Reading a nanobody interface with a bacterial transcriptional regulator

The target is a transcriptional regulator from Bacillales, or possibly one domain of it, and the site is a mostly helical surface.

Target sequence: MATTKITTPTTPHPHTREEDITKDELSLVRSYLLLTFIHKVFERDCRVIGKSGLFKTPQLYMELVSTATKKTSIMLQEVTRELASHNLKITTVRQDQQGVEAQYSCRGYQGESRILWPSFRREMMLRMRAYLGLATELSIVTREESLEQLALSI

Starting nanobody sequence: QVQLVESGGGLVQAGGSLRLSCAASGRTSLTETVGWFRQAPGKERESVAAIGIFDDSTHYADSVKGRFTISRDNSKNTVYLQMNSLKPEDTAVYYCAAGTLFISLRESRYKYWGQGTQVTVSS

Modelled complex:
């Protein structure tokens, strides 16, 4: 979405200085990161289940994962639309040993939003469980090893 | 698809406390944010607080920071608003609302709304 220059009848104005990123917009960036990674994991796991030959009923599990993938896709489309409506563009997504980072451009301002792996993995698992229709609270069954494996497969 | 029911409103003296509850039912698995809004007689509805369902992040309007606390019960689909040090200007109908995207104090981000509960703070 292009910045609109408003021509007034009296004096040309320079670009009006726009507000830096808001808390709401940072939440949008966070949602984009989470949904993007969750979508990748669900897509990959659906393919692996279908191709591995290790499951007795692979189509059953693929149906479950595909349903969650569709929910994730719909939400990601909505978040992308909201990013555009705020003139907020995520220019780079990176990950390193500590976490995930989004670099963004917001109404002339540049910035970054960073989420550490423990927080990111935990929220991914909570969201993935909800999208699969499982309990959203992490239990003793959802071990730290499962959360760390998310980092290896992203 | 999501039904929200507020409770816990009532009459309280200035300086007192109330706790509002918002019980959610229906297809709550796609709800990402729950917010509290309020509308005083003759005024526009305004945001009070919001909580992210997955990360428990919170946002507060400046007028209630330090006095109000939004929280939720992990074992229930229930969000709470603890209101302390109440003032007569807090008198309003309080609404619970739910959104499907990111946490926000903007009313337009909320798709589902409860019917409201009256809070009256006497001086």
């Amino acid at each position: 979405m292009a910045t609109t220059k408003i021509t007034t009848p009296t004096t040309p104005h320079p670009h009006t200085r726009e507000e830096d990123i808001t808390k709401d917009e940072l939440s949008l960036v966070r949602s984009y990161l989470l949904l993007t990674f969750i979508h990748k994991v669900f897509e990959r796991d659906c393919r692996v289940i279908g191709k591995s030959g290790l499951f007795k009923t692979p189509q059953l599990y693929m149906e479950l994962v595909s349903t969650a993938t569709k929910k994730t896709s719909i939400m990601l489309q909505e978040v992308t639309r909201e990013l555009a409506s705020h003139n907020l563009k995520i220019t780079t997504v990176r990950q390193d040993q500590q976490g995930v980072e989004a670099q963004y451009s917001c109404r002339g301002y540049q910035g970054e939003s960073r989420i550490l792996w423990p927080s990111f993995r935990r929220e991914m698992m909570l969201r993935m469980r909800a999208y699969l229709g499982l309990a959203t609270e992490l239990s003793i069954v959802t071990r730290e090893e499962s959360l760390e494996q998310l980092a290896l497969s992203i | 698809q999501v039904q929200l029911v507020e409770s816990g409103g009532g009459l309280v003296q200035a300086g007192g406390s109330l706790r509002l509850s918002c019980a959610a039912s229906g297809r709550t698995s796609l709800t990402e944010t729950v917010g509290w809004f309020r509308q005083a007689p003759g005024k526009e509805r305004e945001s009070v607080a919001a909580i992210g369902i997955f990360d428990d992040s919170t946002h507060y309007a400046d007028s209630v920071k330090g006095r109000f606390t939004i929280s939720r019960d992990n074992s229930k689909n229930t969000v709470y608003l603890q209101m302390n040090s109440l003032k007569p200007e807090d008198t309003a109908v309080y609404y619970c609302a739910a959104g499907t995207l990111f946490i926000s104090l903007r009313e337009s981000r909320y798709k589902y709304w409860g019917q409201g509960t009256q809070v009256t703070v006497s001086s």

Numbering runs sequentially along each chain, with no antibody scheme. Structures and outcomes here are all computed predictions, not laboratory measurements.

Three stretches of the target form most of the site: Lys23 to Ser31, Lys71 to His86, and Glu123 to Tyr131. The nanobody's CDR3 reaches the first two, while its CDR2 sets Phe54 against the third. Each design is made from, and compared with, the best so far, called the template.

The first design, L101V, is predicted to leave the interaction about as it is. In CDR3, Leu101 rests on the target's Glu78. Valine also touches Met75 and Val79 and gains a backbone hydrogen bond to Ser31, but extra contacts need not improve a design. The template stays.

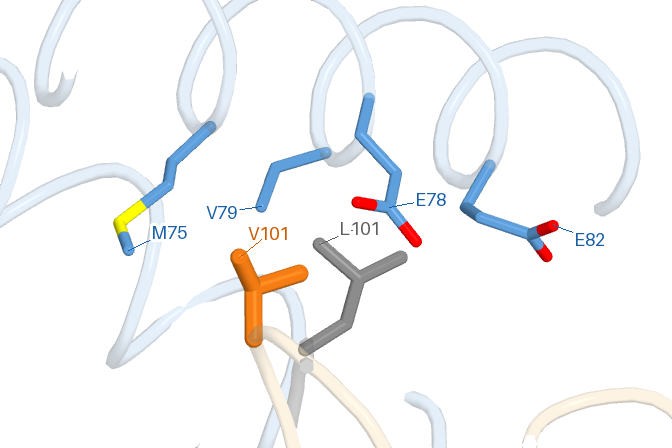
L101V beside the target's Met75, Glu78, Val79 and Glu82, with the old side chain gray, the new one orange and target residues blue. Dashes in these pictures mark polar contacts in a single prediction; some don't hold up in repeat predictions, and the text doesn't count them.

Compared with the template, L101F shows a loss of predicted affinity. The ring reaches the target's Met75 as well as Glu78, but the binder shifts, and its Ser104 loses a hydrogen bond to the target's Asp24. Phenylalanine may be too bulky here, and leucine remains.

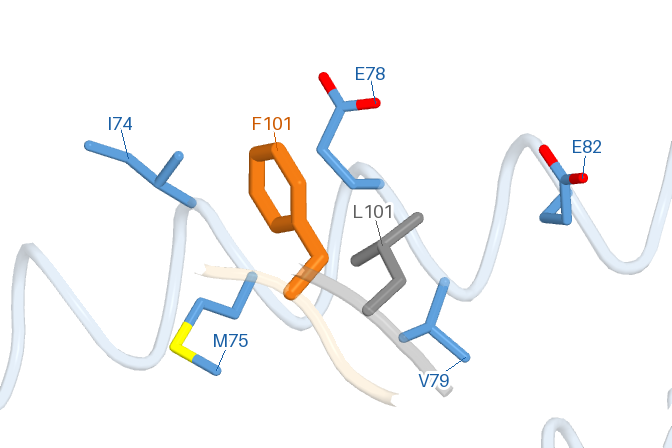
L101F with the target's Ile74, Met75, Glu78, Val79 and Glu82.

With L105F, engagement with the target likely fades. Leu105, in CDR3, makes a backbone hydrogen bond to the target's Asp24, whereas phenylalanine only grazes that residue. The larger side chain may disturb the loop, and it is not kept.

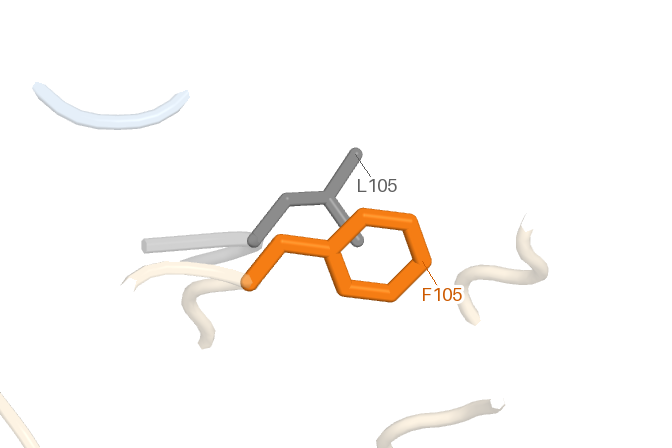
L105F, with no target residue near enough to be drawn.

The S104T design is predicted to be a stronger binder than the template. Threonine keeps serine's hydrogen bond to the target's Asp24, while the binder's Leu101 gains contact with Met75 and Val79 and a backbone hydrogen bond to Ser31. The branched side chain may steady CDR3 without sacrificing the hydroxyl. This becomes the template.

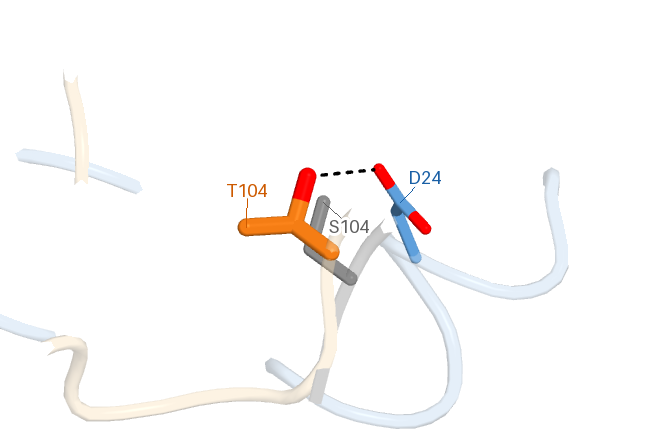
S104T with the target's Asp24.

Introducing L101E lowers the predicted affinity. Glutamate gives up leucine's contacts with the target's Val79 and Ser31 and brings a negative charge close to Glu78. Repulsion, on a partly nonpolar patch, probably explains why it is rejected.

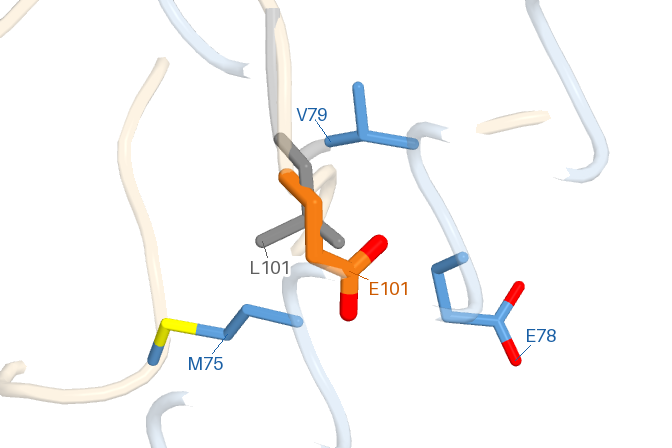
L101E with the target's Met75, Glu78 and Val79.

For F102I, the prediction is a large loss in affinity. The ring of Phe102, in CDR3, spans the target's Asp24, Ser27, Leu28 and Glu82. Isoleucine holds only Leu28 and Glu82, and the binder's Ile103 loses its backbone hydrogen bond to Ser27. Its branched shape may fit poorly, so phenylalanine stays.

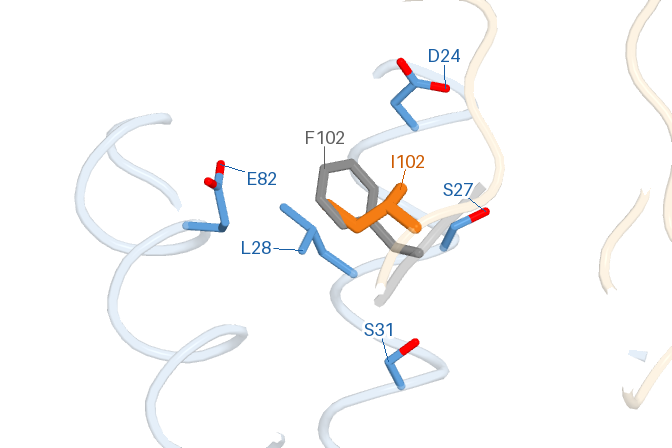
F102I with the target's Asp24, Ser27, Leu28, Ser31 and Glu82.

The combination R27Y+F54V+I103L+R109E is predicted to weaken the interaction greatly. In the template, the binder's Arg27 lies near the target's Lys71, Phe54 covers Glu123, Leu126, Arg127 and Ala130, Ile103 meets Ser27, and Arg109 forms a salt bridge with Glu82. The variant has no reliable pose. Losing the ring or reversing the charge could hurt, but no single change can be blamed, and the set is dropped.

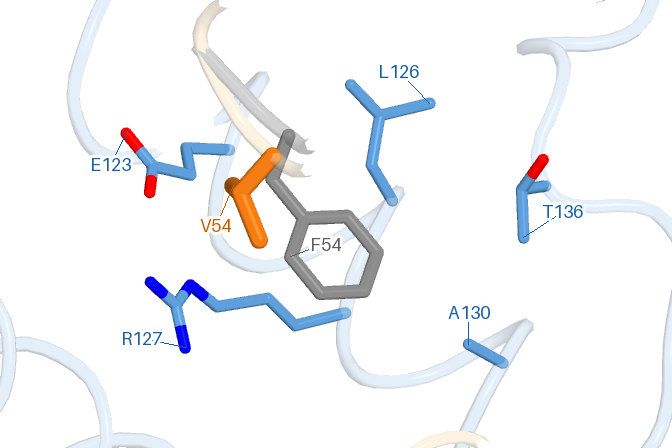
F54V laid onto the earlier design's pose, with the target's Glu123, Leu126, Arg127, Ala130 and Thr136.

On its own, I103L shows a gain in predicted affinity. Leucine keeps the backbone hydrogen bond to the target's Ser27 but loses isoleucine's packing there, so the contacts do not explain the gain. This becomes the template, and shows that a useful change can hide in a poor combination.

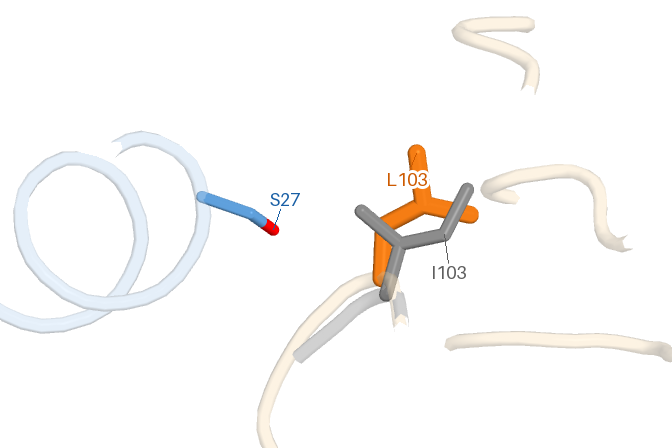
I103L with the target's Ser27.

With S29I+F54T+T58F+L101I, engagement likely falls sharply. In the template, the binder's Ser29 skims the target's Lys71, Ala130 and Tyr131, Thr58 makes a backbone hydrogen bond to Lys23, and Phe54 and Leu101 occupy their usual patches. Again no dependable pose emerges, and the set is discarded. Both unsuccessful combinations remove Phe54, which is suggestive but not proof.

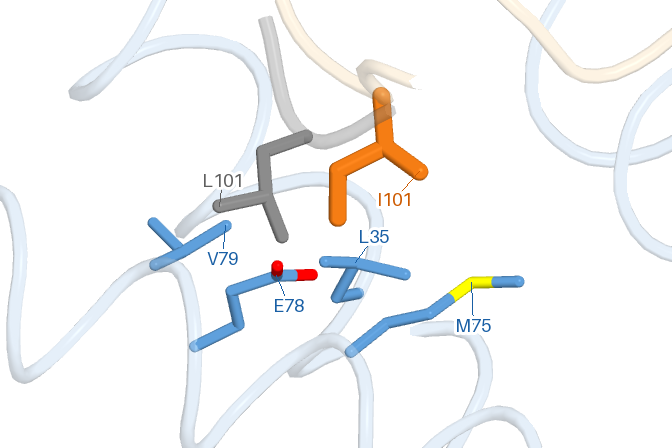
L101I with the target's Leu35, Met75, Glu78 and Val79.

The L105T design is probably a much weaker binder. Both leucine and threonine now only brush the target's Asp24, yet the pose moves, and the binder's Phe54 and Leu101 lose Glu123 and Met75, respectively. Since phenylalanine also fares worse here, leucine may help shape the loop, and it stays.

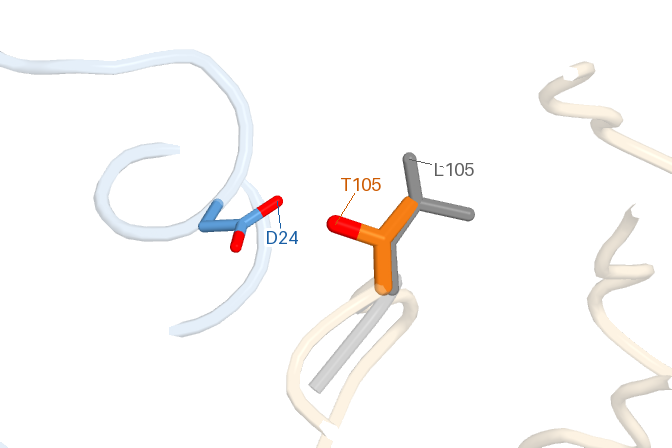
L105T with the target's Asp24.

Introducing F54R greatly reduces the predicted affinity. Arginine still lies against the target's Glu123 and Arg127 but leaves Leu126 and Ala130. This patch seems to prefer a nonpolar ring to a flexible, charged side chain, so Phe54 is retained.

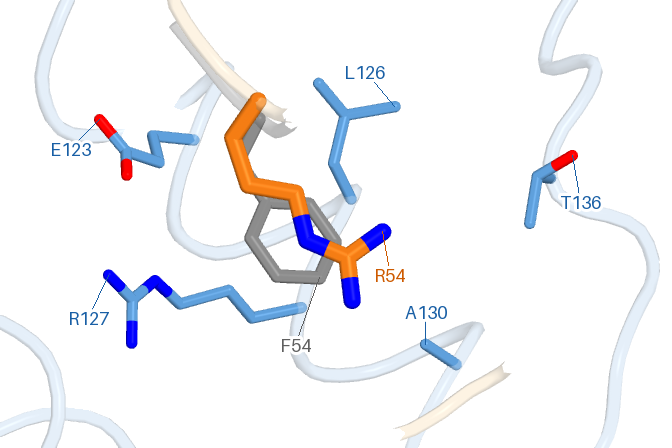
F54R with the target's Glu123, Leu126, Arg127, Ala130 and Thr136.

For F102G, the prediction is little change in affinity. Glycine loses the ring's packing and scarcely reaches the target's Ser27, Leu28 and Ser31. The binder resettles, with its Glu32 gaining contacts to Ser31, Met75 and Arg127, which may compensate. So the ring is not indispensable, and isoleucine's trouble is probably more than lost contact. The template stands.

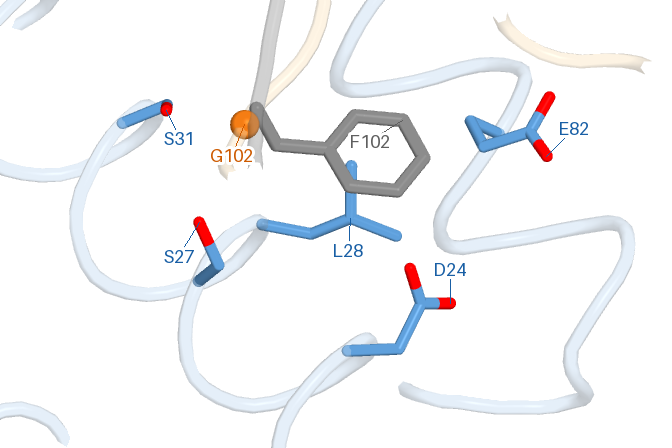
F102G with the target's Asp24, Ser27, Leu28, Ser31 and Glu82.

The change T104H is predicted to weaken the interaction considerably. Histidine keeps a hydrogen bond to the target's Asp24 and also presses against it, but the pose shifts and the binder's Asp55 loses its salt bridge with the target's Arg30. The ring is probably too large, and threonine stays.

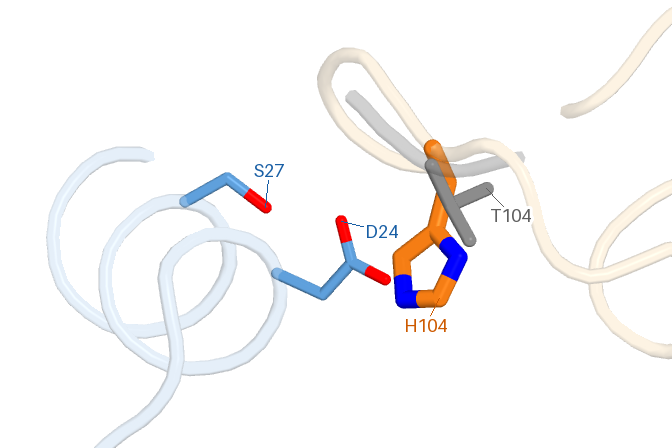
T104H with the target's Asp24 and Ser27.

Relative to the template, L30Q shows about the same predicted affinity. In CDR1, Leu30 touches the target's Lys71 and Met75, and glutamine keeps only Met75. The position appears to tolerate a polar side chain, but the change is not adopted.

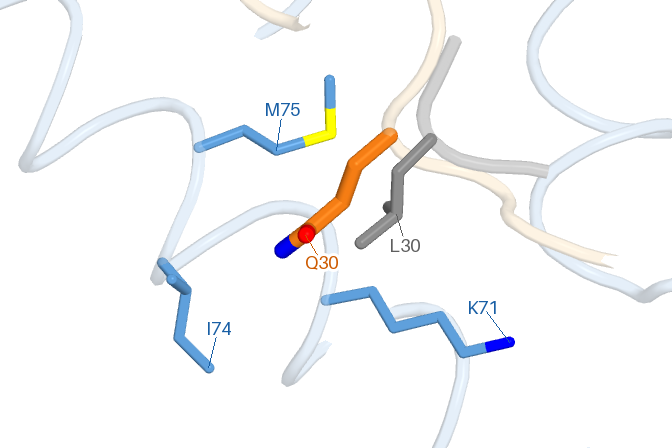
L30Q with the target's Lys71, Ile74 and Met75.

With T33V+V34M+D56G+L101V, engagement likely intensifies. Binder positions 33 and 34 in CDR1, and 56 in CDR2, make no lasting target contact before or after, and Val101 keeps leucine's contacts. The binder's Glu32 gains packing on the target's Met75 and Tyr131, as does Arg109 on Glu82. The effect may be indirect, and no one change earns the credit, although L101V alone was neutral in the starting design. The whole set is kept.

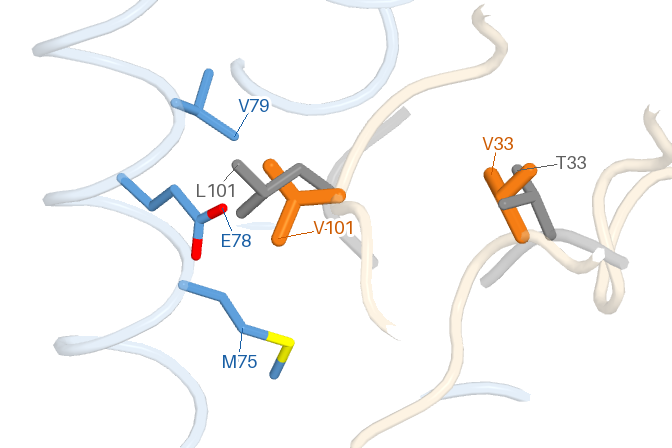
L101V and T33V with the target's Met75, Glu78 and Val79.

That design is the best overall. It carries T33V+V34M+D56G+L101V+I103L+S104T, has a confidently modelled interface, and is predicted to bind far better than the start.

Final sequence: QVQLVESGGGLVQAGGSLRLSCAASGRTSLTEVMGWFRQAPGKERESVAAIGIFDGSTHYADSVKGRFTISRDNSKNTVYLQMNSLKPEDTAVYYCAAGTVFLTLRESRYKYWGQGTQVTVSS

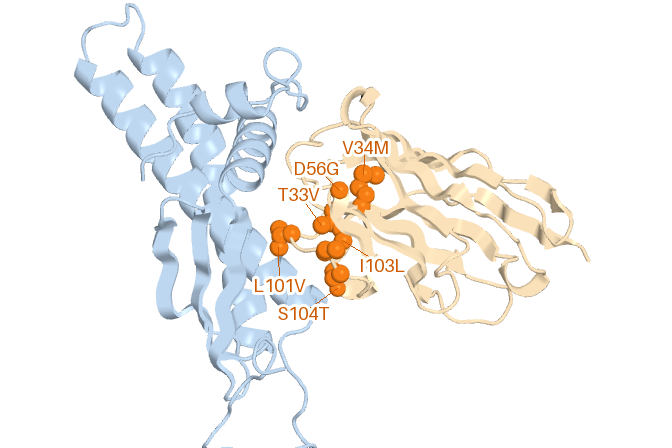
The final complex, with the target pale blue, the binder pale orange and side chains that differ from the start as orange spheres.

For this target, the predictions favor phenylalanine at binder position 54, over the target's Leu126 and Ala130, and a modest aliphatic side chain, valine or leucine, at 101, against Met75 and Val79. Along CDR3 they favor leucine at 103, a small hydroxyl side chain at 104 facing the target's Asp24, preferably threonine, and leucine at 105. Phe102 packs broadly, although glycine is tolerated in a shifted pose.

Salt bridges surround this core in the final model: the binder's Glu32 and Asp55 meet the target's Arg127 and Arg30, its Arg106 and Arg109 meet Glu82, and its Lys111 meets Glu78. None of these binder residues is tested alone. The predictions argue against arginine at 54, a ring or negative charge at 101, isoleucine at 102, histidine at 104, and phenylalanine or threonine at 105.